The target is a winged helix-turn-helix transcriptional regulator from the DPANN group.

Target sequence: MIPKESAIENQALFERIRLISNPKRFKIIELTQENQLSITELSSKLKLAYNKCADYVKMLEQLRLIQKNKMGKEVRIRSKVKLSKNKIELG

Starting nanobody, numbered sequentially along the chain: QVQLVESGGGLVQAGGSLRLSCAASGSDIGPPLMGWYRQAPGKQREVVATSDVLGRTYYADSVKGRFTISRDNDKNTVDLQMNNLKPEDTADYYCRASIITPSYRLISYWGQGTQVTVSS

Predicted structure:
Amino acid sequence: MIPKESAIENQALFERIRLISNPKRFKIIELTQENQLSITELSSKLKLAYNKCADYVKMLEQLRLIQKNKMGKEVRIRSKVKLSKNKIELG
Amino acid sequence: QVQLVESGGGLVQAGGSLRLSCAASGSDIGPPLMGWYRQAPGKQREVVATSDVLGRTYYADSVKGRFTISRDNDKNTVDLQMNNLKPEDTADYYCRASIITPSYRLISYWGQGTQVTVSS
């Protein structure tokens, strides 16, 4: 029997919410709302090791919370979700 | 679309070990969710172990303590180390990988399977 579509949608939403419940992963989304930043810039602003910041960026990309944009030889990060005072628009 | 290639199956004596490997390709964004399922003859496909984007794992009760799932998010691979194998572990083993589409739906892909046979 094929699983119902709603169960699949809830799992995706759950994973996205769980990922952004971490303060530093959430901060990546905040910092990239209006500006595209590199991993180097993000790691500096977050006071994280480069590799740990890169891991967070990869996780966020895999759950479609951010996107990578290639700009010349550099990759920059932009949020795919919109934040306001009391809500997050997840697409 | 995602293609999955399993390897590492075979015939092993009870008490022995095997390591299954699954590699995902064909997507510009690697799958955040991967896992192993199995299907014995005449039975329904069942979950064996899963690993999510944060490395959180789940194991079926029948394999806890004997099987270990591990994930390499850079290579988009998931491996299943199977120790202390029992005849009851005999099955076709399938890799499953799930992606989140641009419309935020979770879509799963399956490998073609690799046979594990445990003789007593």

All structures and outcomes here were computed, and none was confirmed by experiment.

## Trial 1: L33I, I100T, Y104S

In the binder's CDR1, L33 lay against target E15. In CDR3, I100 touched target A12, R16, L63 and R64, and Y104 touched target R16, R64, L90 and G91. Predicted affinity declined sharply with L33I, I100T and Y104S, so the starting design was kept. The variant could not be placed reliably on the target. The smaller, polar CDR3 side chains probably gave up useful packing.

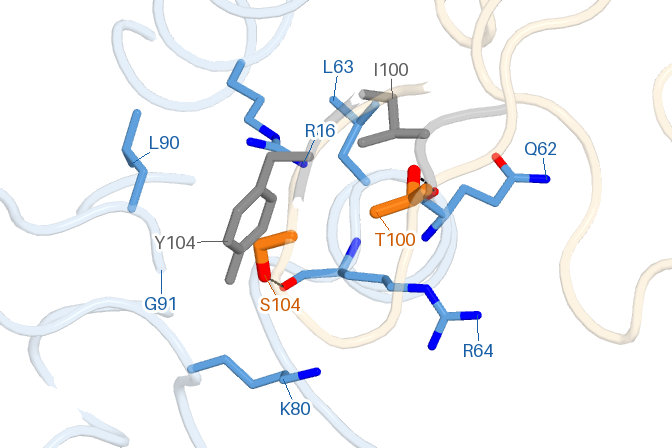
I100T and Y104S near target R16, L63, R64 and L90, with old side chains gray, new ones orange and target residues blue. Dashes in these pictures mark polar contacts in a single prediction; the text goes by what most predictions agree on, which may be fewer bonds.

## Trial 2: P31D, D52F, Y104F

Binder P31 in CDR1 grazed target Q62, and D52 in CDR2 formed a salt bridge with target R18 while sitting near the like-charged target E15. Binder Y104 lay against target R16 and R64. For predicted binding, P31D, D52F and Y104F were very harmful, and they were dropped. No dependable pose emerged. Phenylalanine cannot form a salt bridge, which may have mattered, though the other replacements could also have contributed.

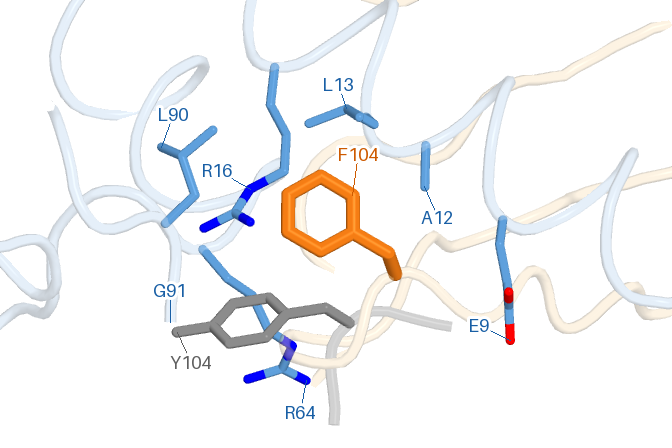
Y104F, overlaid on the earlier pose, near target R16, R64, L90 and G91.

## Trial 3: L33S, I100K, T101R

Binder L33 touched target E15, while the CDR3 neighbours I100 and T101 made backbone hydrogen bonds to R64 in a target loop. L33S, I100K and T101R were predicted to weaken binding greatly and were discarded. The new contacts were uncertain, but added positive charge beside target R16 and R64 could plausibly have caused repulsion.

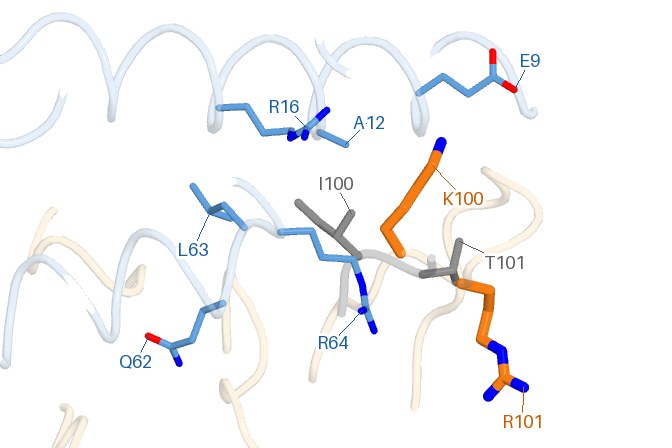
I100K and T101R, overlaid on the earlier pose, near target A12, R16, L63 and R64.

## Trial 4: G30N, R56K, T101P

Binder G30 and T101 made backbone hydrogen bonds to target Q62 and R64, respectively, and R56 in CDR2 rested against target R18 despite their shared charge. The sequence containing G30N, R56K and T101P was predicted to bind far more loosely and was set aside. Its position on the target was unresolved. Losing a glycine and gaining a proline both restrict the backbone, so the binder's loops may have changed shape.

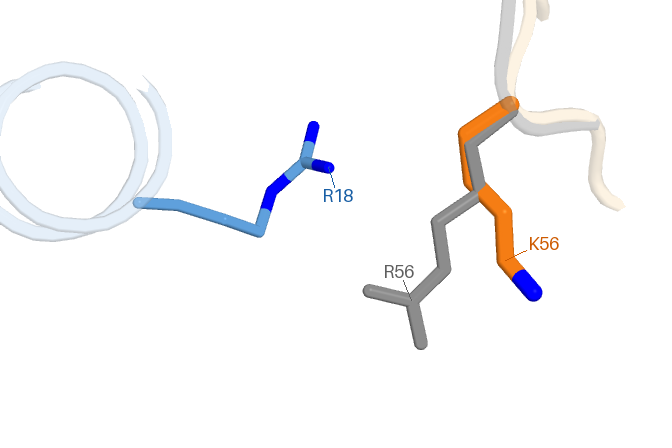
R56K, overlaid on the earlier pose, beside target R18.

## Trial 5: L54N, R56K, Y104M

In CDR2, L54 lay against the target's helical residues R18, L19 and M59, and R56 also met target R18. Binder Y104 reached target R16, R64 and the target's C-terminus. With L54N, R56K and Y104M introduced, the modelled complex was weaker, and the starting design stayed. No reliable arrangement was found. The short, neutral asparagine may have suited its site poorly, or the tyrosine ring may have been missed.

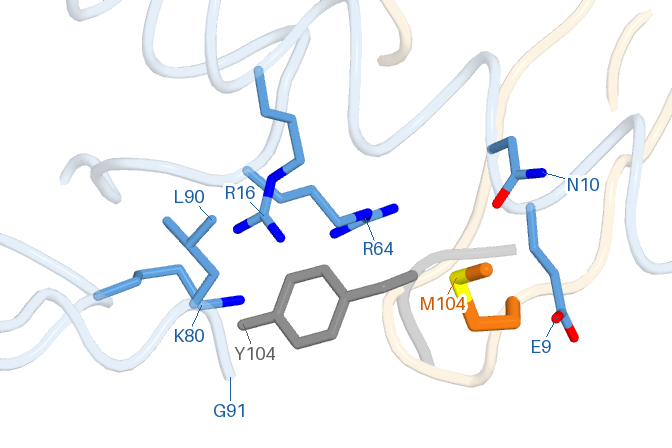
Y104M, overlaid on the earlier pose, near target R16, R64, L90 and G91.

## Trial 6: G30R, L54A, L106Y

Binder G30 hydrogen-bonded to target Q62, binder L54 touched target R18, L19 and M59, and L106 in CDR3 met target I8 and A12. Predicted affinity fell steeply with G30R, L54A and L106Y, and none was kept. The pose was too uncertain to read. Alanine could have left a gap, while tyrosine could have crowded the target helix.

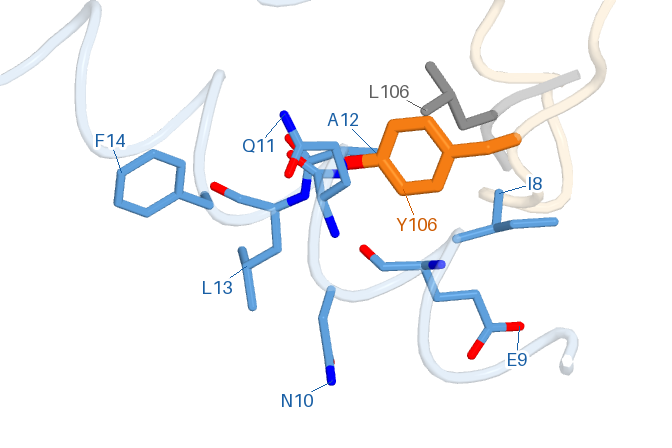
L106Y, overlaid on the earlier pose, near target I8, E9, Q11 and A12.

## Trial 7: I29Q, P31Q, P32K

These replacements all fell in CDR1, where I29 touched target E61 and Q62, P31 brushed target Q62, and P32 rested on target Q62 and L63. For modelled binding, I29Q, P31Q and P32K were severely damaging, and they were rejected. The variant had no convincing placement. Removing both prolines may have loosened the loop, and a charged lysine seemed a poor partner for the nonpolar target L63.

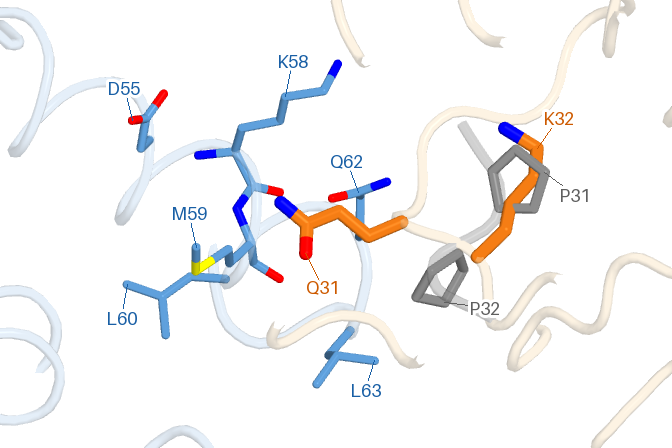
P32K and P31Q, overlaid on the earlier pose, near target M59, Q62 and L63.

## Trial 8: L33T, R56K, Y104V

Binder L33 and R56 touched target E15 and R18, respectively, and binder Y104 spanned target R16, R64, L90 and G91. L33T, R56K and Y104V were predicted to weaken binding substantially, leaving the starting design in place. No new contacts could be trusted. Valine probably lacked the reach of tyrosine, whose broad ring can lie along arginine side chains, although that replacement was not tested alone.

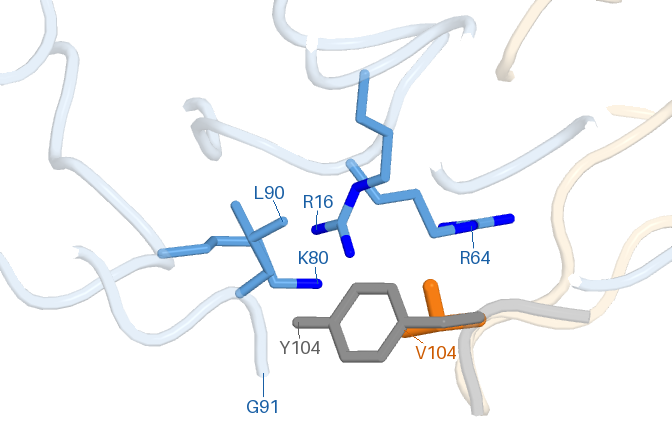
Y104V near target R16, R64, K80, L90 and G91.

## Trial 9: V53I, I100V, L106E

V53 in CDR2 sat against the nonpolar target residues M59 and L63. Binder I100 also met target L63, and it shared target A12 with binder L106. The sequence containing V53I, I100V and L106E was expected to bind much more loosely and was not kept. It lacked a credible pose. Glutamate near target E9 may have been repelled, and even adding or removing one carbon can upset close packing.

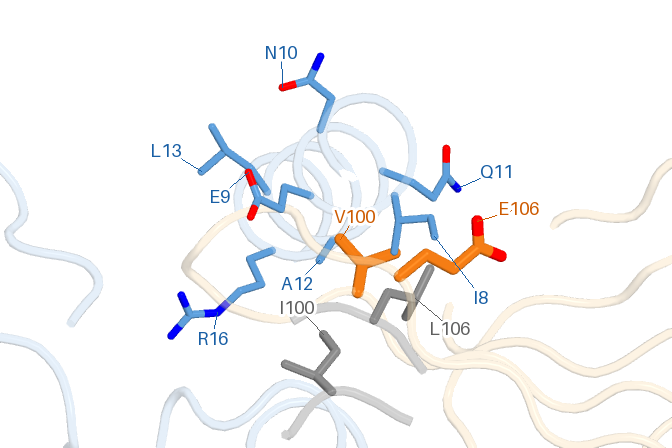
I100V and L106E, overlaid on the earlier pose, near target I8, E9, A12 and R16.

## Trial 10: R56P, T101Y, P102Y

Binder R56 lay beside target R18, while T101 and P102 in CDR3 met target R64 through a backbone hydrogen bond and packing, respectively. When R56P, T101Y and P102Y were introduced, the predicted complex was weaker, and they were abandoned. Its geometry remained unclear. Adjacent tyrosines may have been too bulky for this stretch, or proline may have distorted CDR2.

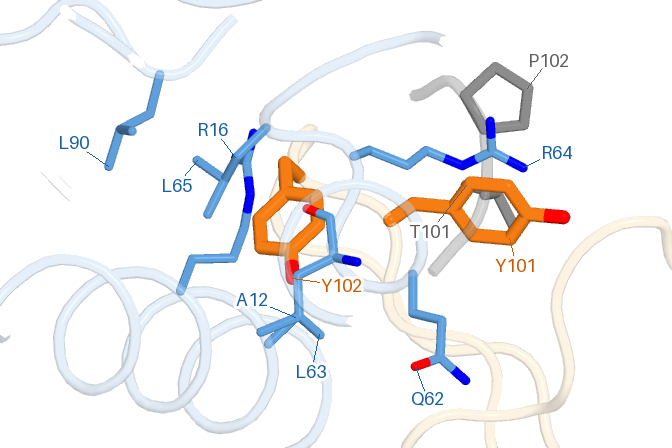
P102Y and T101Y, overlaid on the earlier pose, near target R16, L63, R64 and L90.

## Trial 11: G30R, D52A, I100P

Binder G30 hydrogen-bonded to target Q62, binder D52 paired with target R18, and binder I100 combined broad packing with a backbone hydrogen bond to target R64. Computed affinity dropped far below the best design so far with G30R, D52A and I100P, so they were discarded. No binding mode was established. Alanine cannot pair with arginine and proline lacks a backbone amide hydrogen, so lost polar contacts were a possible cause.

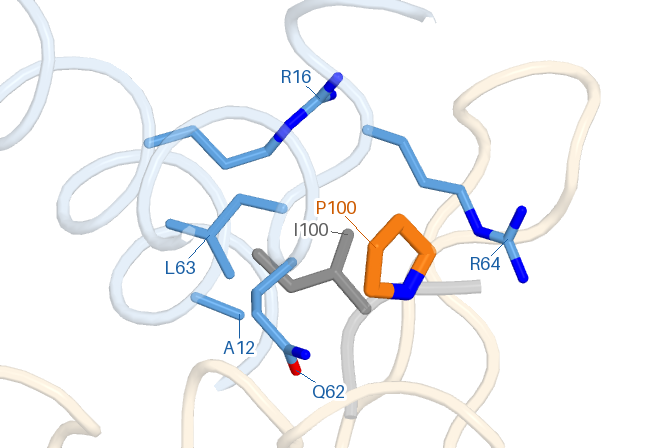
I100P near target A12, R16, Q62, L63 and R64.

## Trial 12: I29V, P102R, S108A

Binder I29 touched target E61 and Q62, binder P102 leaned on target R64, and S108 in CDR3 had no consistent target contact. For predicted binding, I29V, P102R and S108A were beneficial, and all were carried forward.

Binder V29 now touched target E61 and R64, binder R102 sat near the like-charged target R64, and binder A108 still had no steady partner. Elsewhere, binder G30 lost its hydrogen bond to target Q62, and binder L33 and L106 lost contact with target E15 and I8, respectively. These contacts did not readily explain the gain.

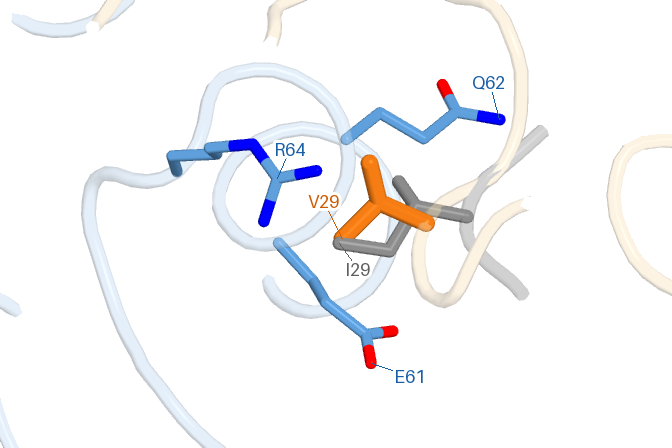
I29V near target E61, Q62 and R64.

## Trial 13: Y58N, I100S, Y104L

In the new best design so far, Y58 in CDR2 only grazed target I2. Binder I100 touched target R16, L63 and R64, and binder Y104 touched target R16, R64 and G91. Y58N, I100S and Y104L were predicted to weaken binding greatly and were dropped. The variant could not be positioned with confidence. As in trial 1, shrinking both CDR3 residues probably removed important packing.

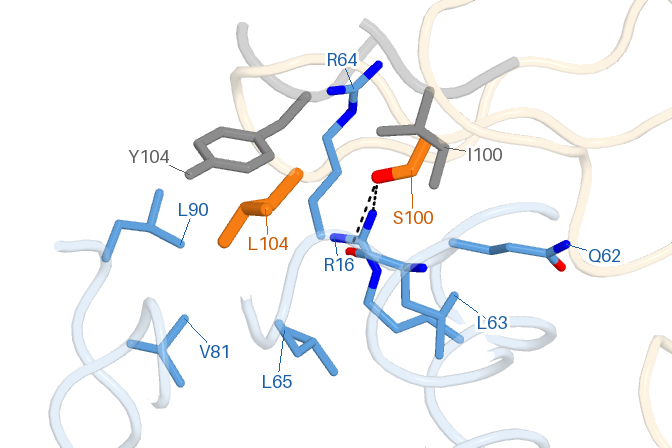
I100S and Y104L near target R16, L63, R64 and L90.

## Trial 14: V29D, R102W, L106I

Binder V29 rested on target E61 and R64, binder R102 lay near target R64, and binder L106 touched target Q11 and A12. The sequence containing V29D, R102W and L106I bound far more loosely in the prediction, so the trial 12 design stayed. There was no trustworthy pose to inspect. Aspartate may have been repelled by target E61, and tryptophan may have been hard to accommodate.

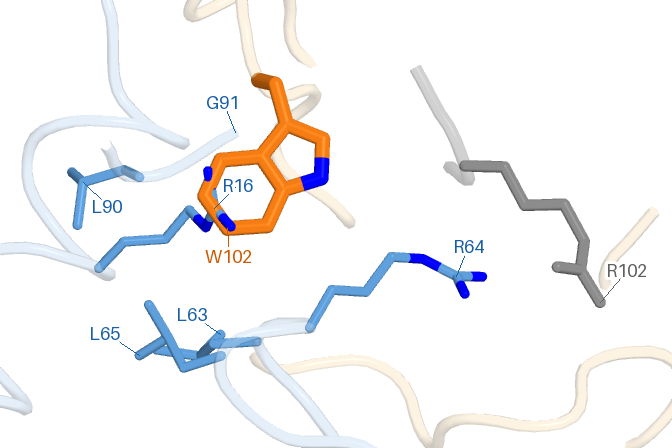
R102W, overlaid on the earlier pose, near target R16, R64, L90 and G91.

## Trial 15: P32S, D52E, L54V

Binder P32 touched target L63, binder D52 formed its salt bridge with target R18, and binder L54 touched target L19. With P32S, D52E and L54V introduced, the computed complex was weaker, and they were not retained.

Binder S32 only skimmed target E15 and L63. Binder E52 kept the salt bridge but pressed against the like-charged target E15, while binder V54 still met target L19. Binder P31 and V53 gained contacts with target Q62, and binder L106 traded target Q11 for I8. Thinner packing at binder position 32 and repulsion between the glutamates may have outweighed those gains.

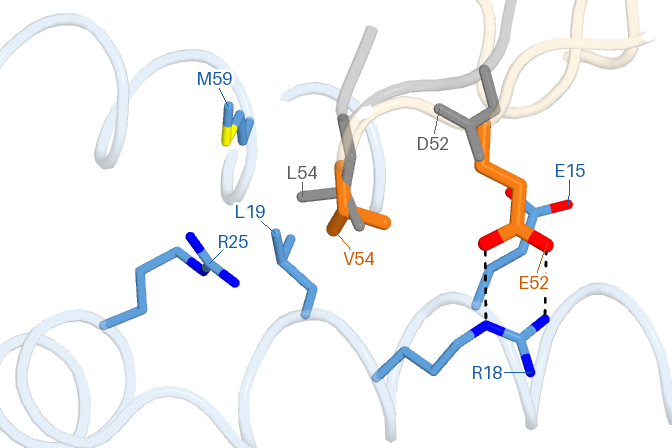
D52E and L54V near target E15, R18, L19, R25 and M59.

## Trial 16: P32F, L54E, L106A

Binder P32 lay against target L63, binder L54 against target L19, and binder L106 against target Q11 and A12. Predicted affinity improved over the best design so far with P32F, L54E and L106A, and all were carried forward.

Binder F32 reached target A12 as well as L63. Binder E54 formed salt bridges with target R18 and R25 while touching target L19 and M59. Binder A106 settled against target I8 and E9, with a backbone hydrogen bond to the latter. Binder P31 also gained a backbone hydrogen bond to target Q62, and binder V53 added contacts with target L19 and Q62.

Glutamate probably suited its site because its carbon stem could cover nonpolar surface while its charged tip reached the arginines. The phenylalanine ring may have filled space between target helices, and alanine may have let CDR3 approach more closely. No replacement could be credited alone.

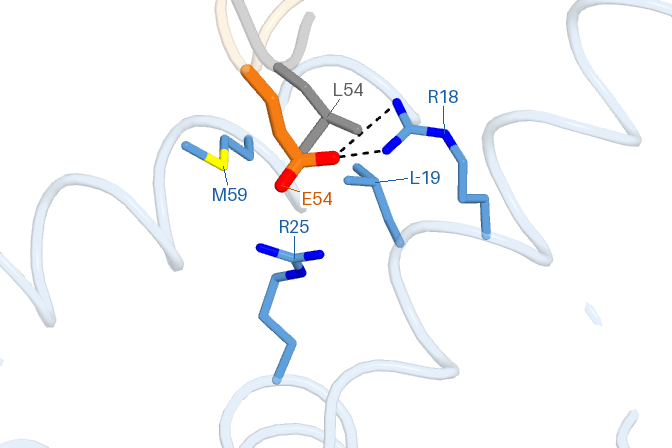
L54E near target R18, L19, R25 and M59.

## Trial 17: D28Y, Y58W, A106L

D28 in CDR1 formed a salt bridge with target R64, binder Y58 had no steady partner, and binder A106 sat against target I8 and E9. For predicted binding, D28Y, Y58W and A106L were very harmful, so the trial 16 design stayed.

Neither binder Y28 nor W58 held a target contact, and binder L106 touched target Q11 instead of I8 and E9. Binder F32, V53 and R96 lost contact with target A12, L19 and P3, respectively. Losing the salt bridge and the backbone hydrogen bond to target E9 probably contributed, with leucine perhaps holding CDR3 away from the helix.

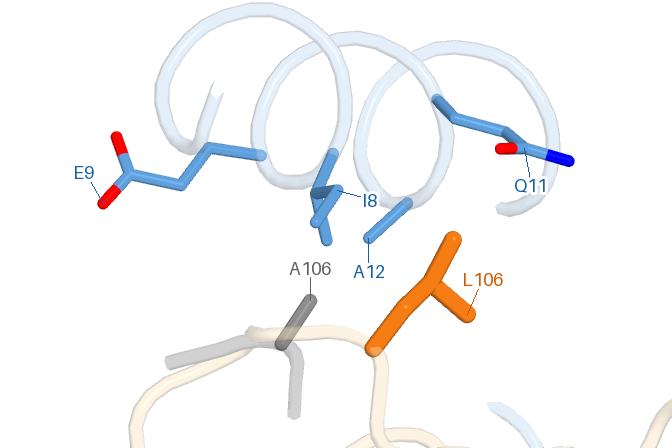
A106L near target I8, E9, Q11 and A12.

## Trial 18: G30L, I100V, R105K

Binder G30 brushed target Q62, binder I100 touched target A12, R16, L63 and R64, and R105 in CDR3 formed salt bridges with target E5 and E9. G30L, I100V and R105K were predicted to weaken binding sharply and were discarded.

Binder L30 gained packing against target E61 and Q62, but binder V29 lost its contacts. Binder V100 kept target R16 and R64 while losing A12 and L63, binder K105 scarcely reached target E9, and binder T101 lost its hydrogen bond to target R64. The conservative CDR3 replacements apparently sacrificed reach, and leucine may have displaced its CDR1 neighbour.

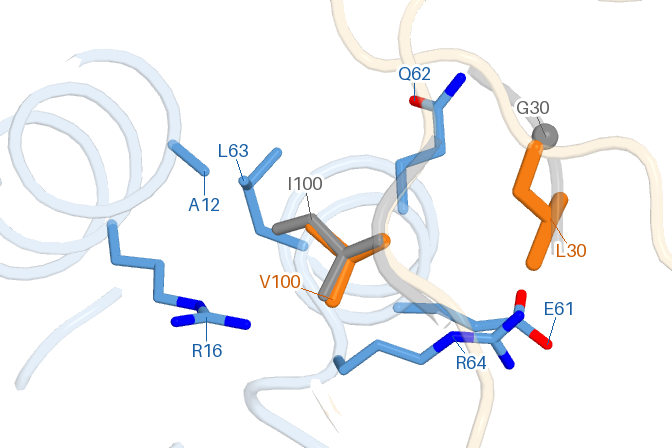
I100V and G30L near target A12, R16, E61, Q62, L63 and R64.

## The design and its target

The overall best design came from trial 16 and carried I29V, P32F, L54E, P102R, L106A and S108A. Its predicted binding was far better than that of the starting design, and its modelled interface was moderately confident.

Final sequence: QVQLVESGGGLVQAGGSLRLSCAASGSDVGPFLMGWYRQAPGKQREVVATSDVEGRTYYADSVKGRFTISRDNDKNTVDLQMNNLKPEDTADYYCRASIITRSYRAIAYWGQGTQVTVSS

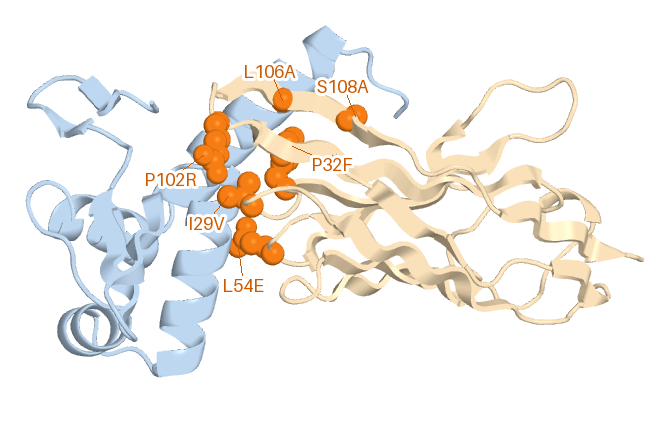
The whole final complex, with the target pale blue, the binder pale orange and side chains that differ from the start as orange spheres.

Because replacements always came in groups, the preferences at single positions remain inferences. In CDR3, the predictions favored isoleucine at 100 to span target A12, R16, L63 and R64, with backbone hydrogen bonds from binder positions 100 and 101 to target R64. They also favored tyrosine at 104 against target R16 and R64, arginine at 105 to reach target E5 and E9, and a small alanine at 106 beside target I8 and E9.

In CDR2, they favored a short aspartate at 52 for target R18, valine at 53 against target L19, M59 and L63, and glutamate at 54 to bridge target R18 and R25. In CDR1, they favored aspartate at 28 for target R64, a compact nonpolar residue at 29, glycine and proline at 30 and 31 beside target Q62, and phenylalanine at 32 against target A12 and L63.

The predictions argued against shrinking binder I100 or Y104, enlarging binder G30 or A106, placing large aromatic residues at binder position 102, and removing the acidic side chains that paired with the target's arginines.